# Mutating a minibinder against a response regulator aspartate phosphatase

Our target is a response regulator aspartate phosphatase from Geomicrobium sp. JCM 19055.

Target sequence, possibly a single domain: MLIGNIYSKTGYYEKAKSTFEDALTIQGLKDRQRAVLYQSIAKNDYLFHYNNDAEHGFKNALNVDEELRLEFQADTLYRLANSCFRQGKQKEGDQLLHKIEEALTKDHNRYEEFRAKSMISRGVFLYKPFHDGMIWEGFQLLKKFGIQIELIELAHEVSDYYYVNSNYEKAYDYLSLAKRQKKNIVE

Starting minibinder: MSRRQMKDAPAILYGEVSKKYHAMIDKAAASGDTKLVAELRKANAEAVLSILMAYDDADDGPDDPDLQ

Folding the sequences together gives this model.
């Protein structure tokens, strides 16, 4: 499931891209605003599997001159790591995950949140076949320390990875997890 | 306000706003009103940026001592 996707898939990419590009032309943008826009463009590219473009966009978000907030930095590094993983750049992706861990040692909740996300990404991308136990344990940690909307998104993404790899049982399991967590929000 | 306390993802919120603007943009374009199209594109971009920055400004806060 796409976060905030209210467009048809045929039009979503272009409308989102056009909107963010229009925003980049706003006069007087601060570096932090440009970083957020670069990240949004890259997230849109990542969503549609333009992984090389996504990688470059996340790097642009990290390279603005203004000091970035730690949470934004960690989130962008995590997304950059996944863009690398999707392209088979396992060493680069893993190094980025370690950089997040080092940056968050003094913030217990954010540390555990990104540790959970890192377990999921490593379980998917560094093991053949997928490390089912690591992925599952990552989601249990994410339930405790993560953001529920992001958990739902990631569960959909992992379901898709299992599906593409012909593990339909696990694909269904993670789709069901996402649906159960979405129902809890609506309550 | 913490991101953990927010119940709406930013993409849901800016997507709903942008859908309304794009509907108005499409109507303005169909009528040939290029000035209105430009104004609506700017308004859409500003609204979406504002929503994105509100989410980026949100802080998760310090460690919650109740988490075990």
């Amino acid at each position: 499931m796409l976060i905030g996707n209210i467009y048809s898939k045929t039009g979503y990419y272009e409308k989102a891209k056009s909107t963010f590009e229009d925003a980049l032309t706003i006069q007087g943008l601060k570096d932090r605003q440009r970083a957020v826009l670069y990240q949004s463009i890259a997230k849109n590219d990542y969503l549609f599997h333009y992984n090389n473009d996504a990688e470059h966009g996340f790097k642009n978000a990290l390279n603005v001159d203004e000091e970035l907030r730690l949470e934004f930095q960690a989130d962008t590094l995590y997304r950059l790591a996944n863009s690398c993983f999707r392209q088979g750049k396992q060493k680069e992706g893993d190094q980025l995950l370690h950089k997040i861990e080092e940056a968050l040692t003094k913030d217990h909740n954010r540390y555990e949140e990104f540790r959970a996300k890192s377990m999921i990404s490593r379980g998917v991308f560094l093991y053949k076949p997928f490390h089912d136990g690591m992925i599952w344990e990552g989601f249990q940690l994410l339930k405790k320390f993560g953001i529920q909307i992001e958990l739902i998104e990631l569960a959909h993404e992992v379901s898709d990875y299992y599906y593409v790899n012909s593990n339909y049982e696990k694909a269904y399991d993670y789709l069901s997890l996402a649906k159960r967590q979405k129902k809890n929000i609506v309550e | 306000m913490s991101r953990r306390q927010m119940k709406d993802a930013p993409a849901i919120l800016y997507g709903e706003v942008s859908k309304k603007y794009h509907a108005m943009i499409d109507k303005a374009a169909a009528s040939g009103d290029t000035k209105l199209v430009a104004e609506l594109r700017k308004a859409n971009a500003e609204a979406v940026l504002s929503i994105l920055m509100a989410y980026d400004d949100a802080d998760d806060g310090p460690d919650d001592p109740d988490l075990q």

Every structure and binding effect here is predicted by computation, and none is measured.

## Candidate 1: glutamate at 13, leucine at 44

We begin with glutamate in place of Leu13, on the binder's first helix, and leucine in place of Asn44, on its second. Leu13 has no steady target contact, while Asn44 hydrogen-bonds to target Thr19.

Predicted binding is stronger. Leu44 rests against Thr19, Glu13 finds no partner, and the pose shifts. Leucine may suit threonine's methyl group, though either mutation could contribute. Both enter the template, the best design so far, from which each new candidate is made.

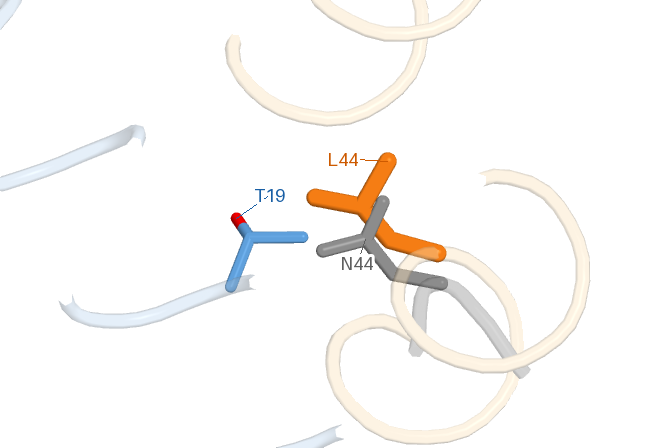
Leucine in place of Asn44 beside target Thr19, with the old side chain gray, the new one orange and the target blue. The close-ups each come from a single predicted structure, whose polar contacts are dashed; the text counts only contacts that most of the models share.

## Candidate 2: arginine at 8, glutamate at 45

Next come arginine in place of Asp8, which touches target Ile185, and glutamate in place of Ala45, which sits against target Asp22 and Ala23.

This is a much poorer predicted binder, and we keep the template. No reliable pose emerges. Plausibly, glutamate crowds a tight spot and repels Asp22.

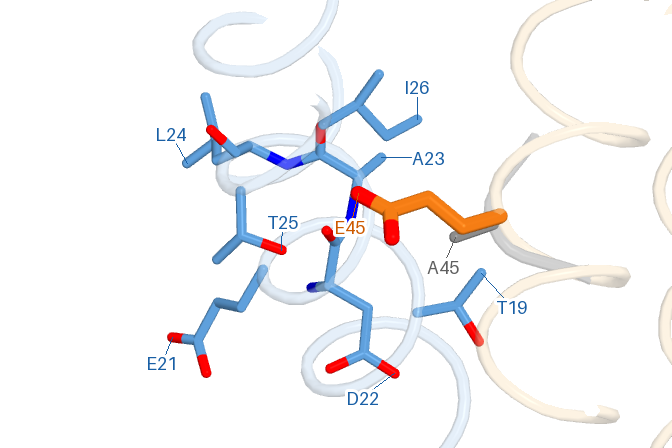
Glutamate in place of Ala45, overlaid on the template's pose near target Asp22, Ala23 and Ile26.

## Candidate 3: isoleucine at 3, tyrosine at 7, valine at 52, glycine at 59

The first helix takes isoleucine in place of Arg3 and tyrosine in place of Lys7. Both originals touch target Ile147, and Arg3 also pairs with target Glu113. The second takes valine in place of Leu52, against target Phe20, and glycine in place of Asp59, against target Glu71 and Arg110.

The result is far inferior by the score. In a shifted pose, Ile3 loses contact, Tyr7 and Gly59 only graze the target, and Val52 meets target Val36 instead of Phe20. Several losses probably add up.

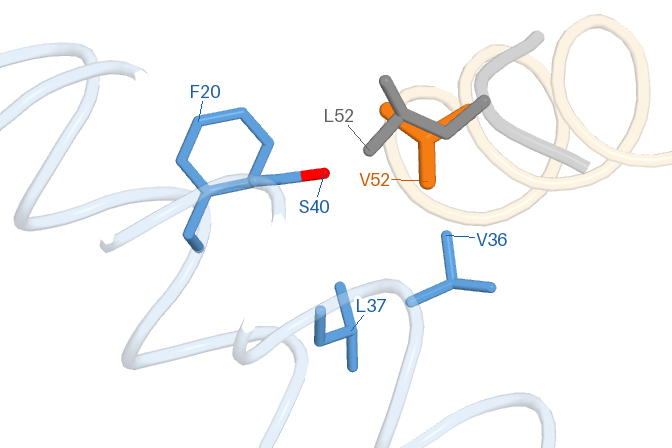
Valine in place of Leu52, with target Phe20, Val36 and Leu37.

## Candidate 4: histidine at 41, leucine at 53

Now consider histidine in place of Arg41, which bonds to target Ser18 and Asp22, and leucine in place of Met53, which lies across target Arg32, Gln33 and Val36.

Predicted binding is much weaker, with no dependable placement. Histidine, shorter and mostly neutral, probably cannot keep the salt bridge to Asp22, and branched leucine may fit less well than flexible methionine.

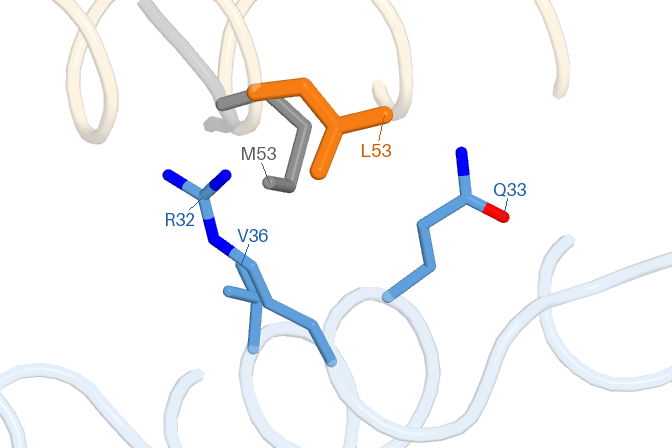
Leucine in place of Met53, with target Arg32, Gln33 and Val36.

## Candidate 5: glutamate at 3, histidine at 52

Here we have glutamate in place of Arg3, the partner of target Glu113, and histidine in place of Leu52, the neighbor of target Phe20.

The pair is predicted to be strongly deleterious. His52 still touches Phe20, but the binder shifts and Glu3 holds nothing steadily. Reversing the charge near Glu113 is a likely cost, as is putting a polar ring on a hydrophobic patch.

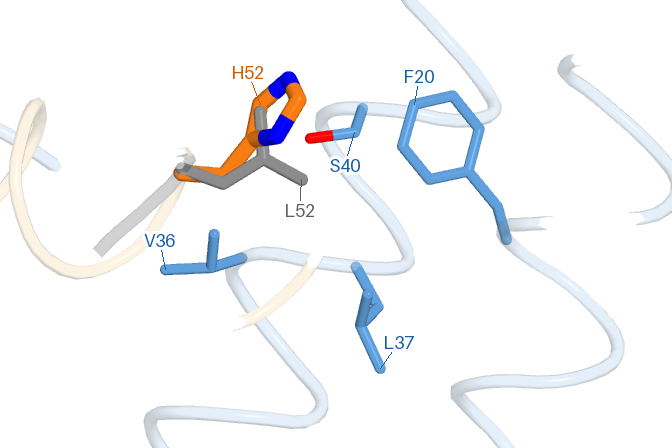
Histidine in place of Leu52, with target Phe20, Val36 and Leu37.

## Candidate 6: tryptophan at 11 and 57, glutamate at 56 and 59

This candidate has tryptophan in place of Ala11 and Asp57, and glutamate in place of Asp56 and Asp59. Ala11 touches target Ile149, Asp59 touches target Glu71 and Arg110, and Asp56 and Asp57 each pair with target Arg32 and Arg69.

By the score, it is far inferior. The pose moves, and Trp11 only brushes Ile149. Glu56 keeps Arg69 and reaches target Phe72, Trp57 leans on Arg32, and Glu59 sits near the like-charged Glu71. Added bulk and the lost salt bridges to Arg32 may both matter.

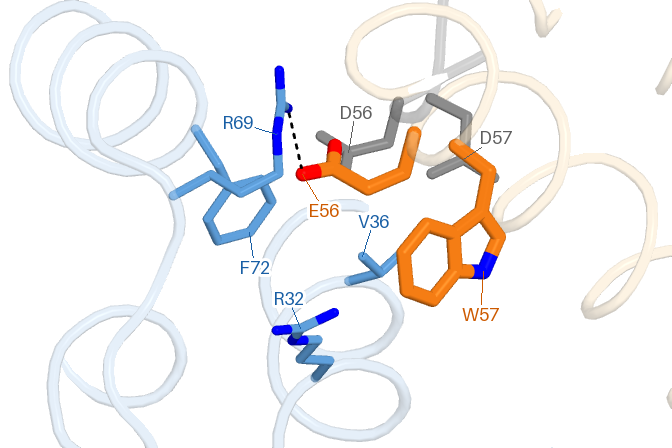
Glutamate in place of Asp56 and tryptophan in place of Asp57, with target Arg32, Val36, Arg69 and Phe72.

## Candidate 7: isoleucine at 26, valine at 41

Take isoleucine in place of Asp26 and valine in place of Arg41. The originals form salt bridges with target Lys15 and Asp22, respectively.

We get a much poorer predicted binder whose position is uncertain. Neither new side chain can pair with a charge, which suggests that at least one of those bridges is important.

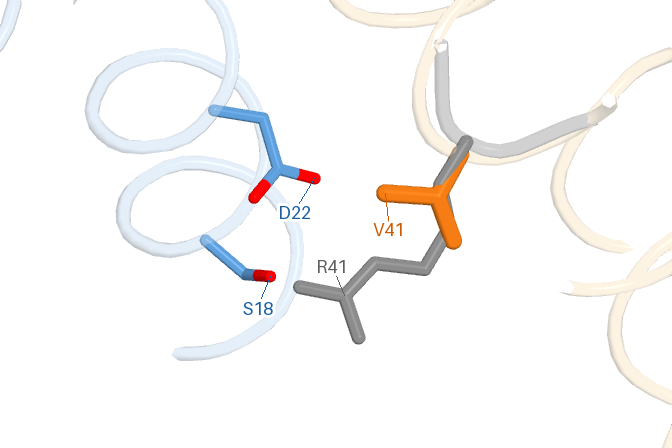
Valine in place of Arg41, overlaid on the template's pose near target Ser18 and Asp22.

## Candidate 8: glutamine at 3, arginine at 22, aspartate at 68

We put glutamine in place of Arg3, arginine in place of His22 and aspartate in place of Gln68. Arg3 contacts target Arg110, Glu113 and Ile147, His22 touches target Lys15, and the terminal Gln68 has no steady partner.

Predicted binding is far weaker. Arg22 hydrogen-bonds to target Thr19 and the Lys15 backbone, but Gln3 disengages, the pose shifts, and binder Asp26 loses Lys15. The new bonds apparently cannot offset the losses.

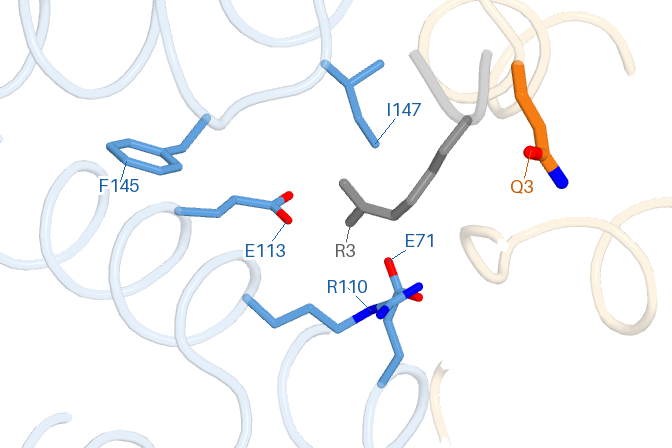
Glutamine in place of Arg3, with target Arg110, Glu113 and Ile147.

## Candidate 9: alanine at 8, arginine at 49, threonine at 59, tyrosine at 67

The mutations are alanine in place of Asp8, arginine in place of Leu49, threonine in place of Asp59 and tyrosine in place of Leu67. On the target, Asp8 meets Ile185, Leu49 meets Gln33 and Leu37, Asp59 meets Glu71 and Arg110, and Leu67 skims Lys144.

Together they are predicted to be highly deleterious, leaving no trustworthy pose. One suspect is the charge introduced where Leu49 made nonpolar contacts.

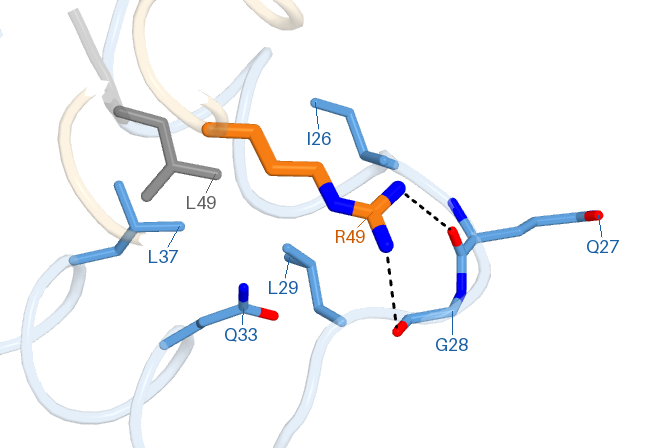
Arginine in place of Leu49, with target Ile26, Leu29, Gln33 and Leu37.

## Candidate 10: asparagine at 44, glutamate at 66

Asparagine in place of Leu44 restores the starting residue beside target Thr19. With it comes glutamate in place of Asp66, a tail residue without steady contact.

This candidate is inferior by the score. The hydrogen bond to Thr19 returns, but the pose shifts and binder Arg3 loses target Glu113. Since binder Glu13 remains, this points toward leucine as the useful part of candidate 1, although Glu66 clouds the comparison.

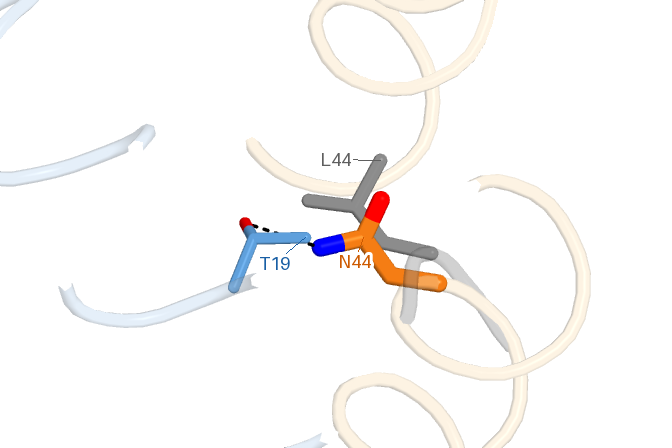
Asparagine in place of Leu44, with target Thr19.

## Candidate 11: lysine at 3, valine at 67

Now we try lysine in place of Arg3, keeping the positive charge by target Glu113, and valine in place of Leu67, which lightly touches target Lys144.

Predicted binding is much weaker. Neither new residue keeps a steady contact, and the binder moves. Charge alone seems insufficient at position 3, where arginine's reach and flat end may matter, though the tail mutation could share the blame.

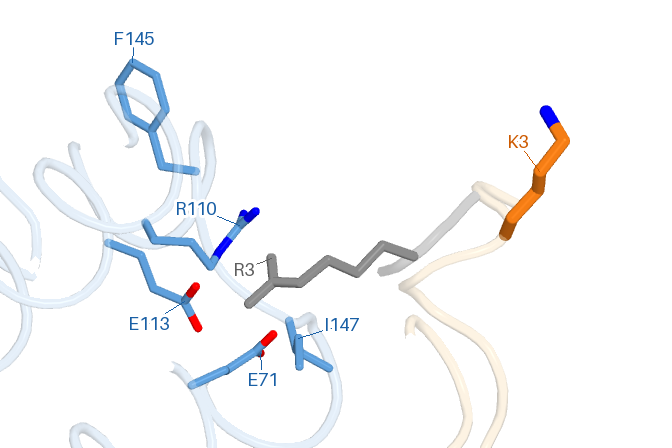
Lysine in place of Arg3, with target Arg110, Glu113 and Ile147.

## Candidate 12: asparagine at 8, threonine at 18, glutamate at 19, tyrosine at 56

Here are asparagine in place of Asp8, threonine in place of Ser18, glutamate in place of Lys19 and tyrosine in place of Asp56. Asp8 touches target Ile185, while Ser18 and Lys19 lack steady partners. Asp56 pairs with target Arg32 and Arg69 and touches target Val36.

This is a better predicted binder, and all four mutations join the template. Asn8 adds a hydrogen bond to target Gln148. Tyr56 gives up the salt bridges, but lies against target Val36 and Phe72 and hydrogen-bonds to target Gln39. Thr18 and Glu19 stay unengaged, so the aromatic packing and new hydrogen bonds are the likelier explanation.

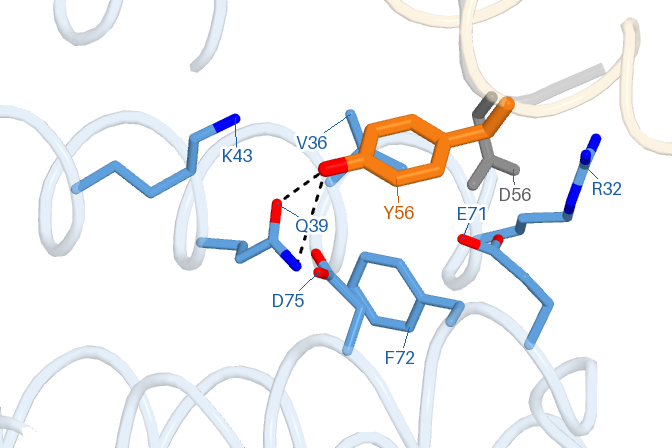
Tyrosine in place of Asp56, with target Arg32, Val36, Gln39 and Phe72.

## Candidate 13: alanine at 41 and 52, glycine at 45, leucine at 59

The second helix receives alanine in place of Arg41 and Leu52, glycine in place of Ala45 and leucine in place of Asp59. Arg41 and Ala45 both contact target Asp22, Leu52 covers target Phe20 and Val36, and Asp59 pairs with target Arg110.

The combination is far inferior by the score. In a shifted pose, Leu59 nestles against target Glu71 and Phe72, but Ala41 loses contact, and Gly45 and Ala52 scarcely reach the target. Trimming three side chains probably removes too much of the binding face.

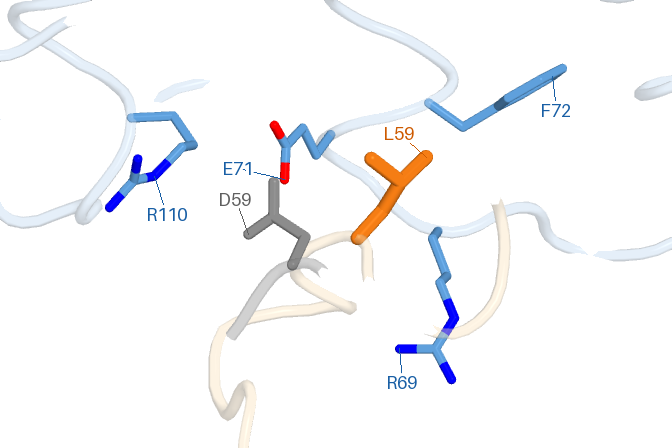
Leucine in place of Asp59, with target Arg69, Glu71, Phe72 and Arg110.

## Candidate 14: leucine at 10, glutamine at 46, glycine at 54

We turn to leucine in place of Pro10, glutamine in place of Glu46 and glycine in place of Ala54. Only Glu46 has a steady contact, with target Ile26.

The set is predicted to be beneficial and is carried into the template. Gln46 still touches Ile26, and the other two remain out of contact. Elsewhere, binder Arg4 moves its hydrogen bonding to the backbone of target Lys144 and Gly146. The contacts do not clearly explain the gain, though removing proline may steady the first helix.

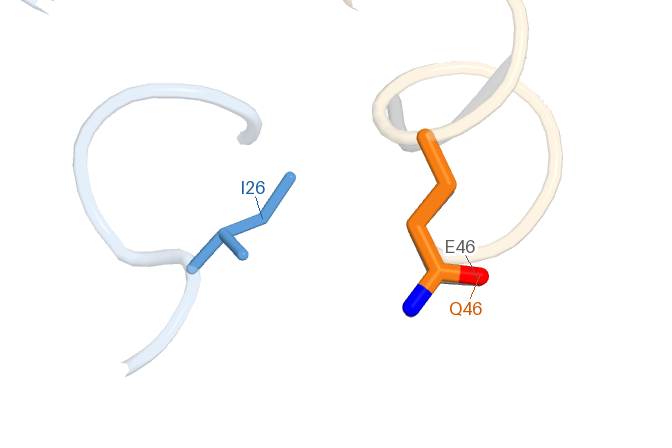
Glutamine in place of Glu46, with target Ile26.

## Candidate 15: valine at 4 and 52, lysine at 49, phenylalanine at 67

Next are valine in place of Arg4 and Leu52, lysine in place of Leu49 and phenylalanine in place of Leu67. Arg4 makes those backbone bonds, Leu49 and Leu52 together cover target Phe20, Gln33, Val36 and Leu37, and Leu67 now rests on target Lys144 and Phe145.

Predicted binding is far weaker, and no convincing complex forms. Valine cannot make arginine's side-chain hydrogen bonds, and the mutations at 49 and 52 echo earlier setbacks, so several causes are plausible.

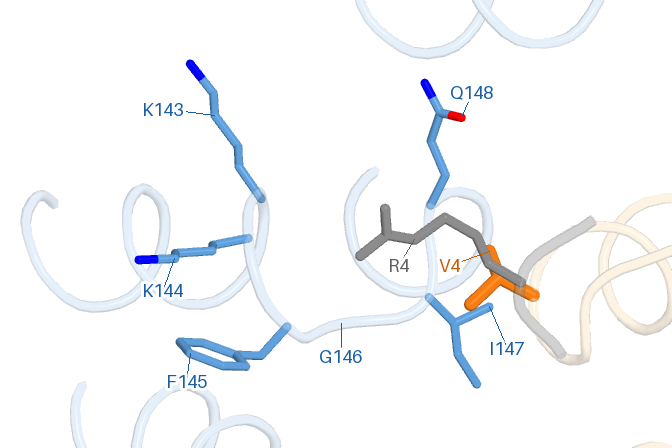
Valine in place of Arg4, with target Lys144, Gly146 and Gln148.

## Candidate 16: leucine at 11, histidine at 45, glutamate at 63, glutamine at 67

The helices take leucine in place of Ala11, by target Ile149, and histidine in place of Ala45, by target Asp22 and Ala23. The tail takes glutamate in place of Asp63, which bonds to target Asn109 and Arg110, and glutamine in place of Leu67, by target Lys144 and Phe145.

This is a far poorer predicted binder, with no reliable pose to inspect. The alanine sites may lack room for larger residues, although the tail could also be responsible.

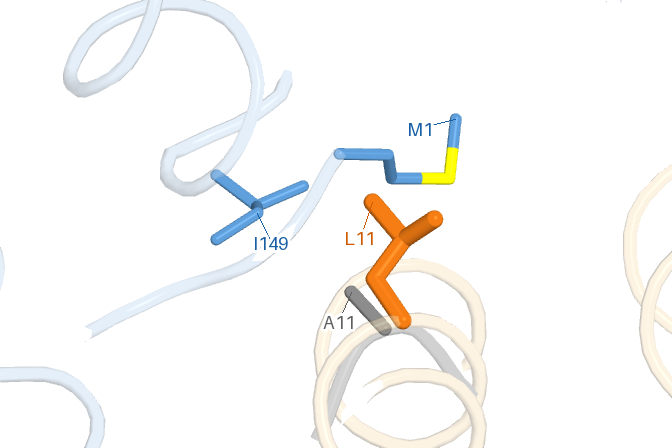
Leucine in place of Ala11, overlaid on the template's pose near target Met1 and Ile149.

## Candidate 17: glutamate at 26 and 57, tyrosine at 48, arginine at 55

Consider glutamate in place of Asp26 and Asp57, tyrosine in place of Val48 and arginine in place of Tyr55. Asp26 pairs with target Lys15, and Asp57 with target Arg32 and Arg69. Val48 touches target Thr19 and Phe20, while Tyr55 touches target Ile149 and hydrogen-bonds to target Glu150.

These mutations are predicted to be strongly deleterious. Glu26 and Tyr48 keep their partners, but Glu57 retains only Arg69. Arg55 loses both tyrosine contacts and approaches target Lys43, and binder Tyr56 loses its hydrogen bonds to target Gln39 and Asp75. Lost contacts and charge repulsion probably combine.

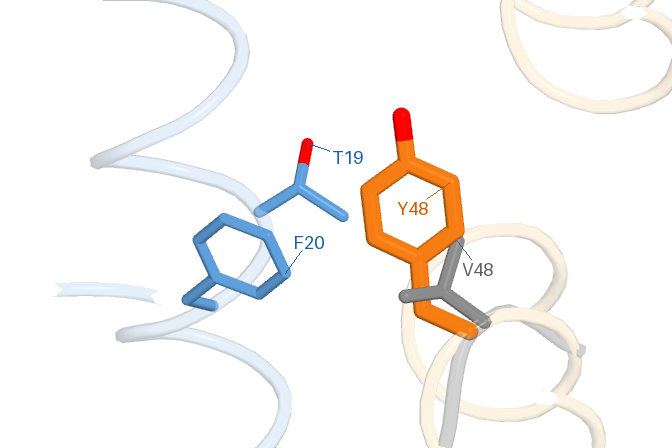
Tyrosine in place of Val48, with target Thr19 and Phe20.

## Candidate 18: threonine at 2, leucine at 9, glutamine at 39 and 42

We put threonine in place of Ser2, leucine in place of Ala9, and glutamine in place of Glu39 and Lys42. None of the originals steadily touches the target.

The set is predicted to be about neutral, and the template stays. The new residues also make no steady contact, which probably explains the indifference.

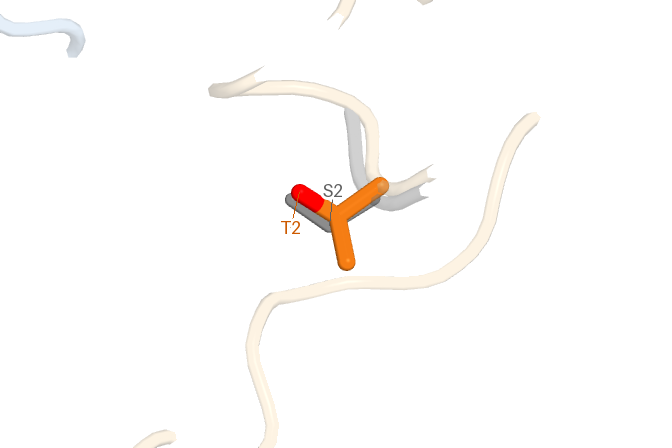
Threonine in place of Ser2, with no target residue near enough to draw.

## What this target wants from a binder

The best design overall is candidate 14, which includes the mutations of candidates 1 and 12. Its predicted binding is far stronger than that of the starting design.

Final sequence: MSRRQMKNALAIEYGEVTEKYHAMIDKAAASGDTKLVAELRKALAQAVLSILMGYYDADDGPDDPDLQ

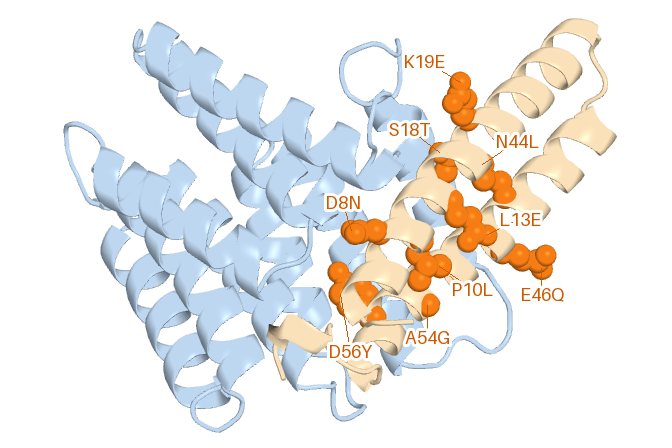
The whole final complex, with the target pale blue, the binder pale orange and side chains that differ from the start as orange spheres.

Because the mutations come in groups, preferences at single positions remain inferences. On the binder's second helix, the predictions favor a nonpolar face of Leu44, Ala45, Val48, Leu49, Leu52 and Met53, covering target Thr19, Phe20, Ala23, Val36 and Leu37. Beside it, they favor tyrosines at 55 and 56, which combine packing with hydrogen bonds.

Around that face, they favor salt bridges from binder Asp26 to target Lys15, from Arg41 to target Asp22, and from Asp57 to target Arg32 and Arg69. On the first helix, they favor arginine at 3 for target Glu113 and Ile147, with Arg4 and Asn8 hydrogen-bonding along the target stretch from Lys144 to Ile149. In the tail, Asp63 supplies an acid for target Arg110, and Leu67 a nonpolar partner for target Phe145.

The predictions argue against replacing Arg3, even with lysine, and against removing Arg41, enlarging Ala11 or Ala45, putting positive charge at 49 or 55, or making Leu52 smaller or polar. The outlying binder positions 2, 9, 39 and 42 appear to leave room for variation.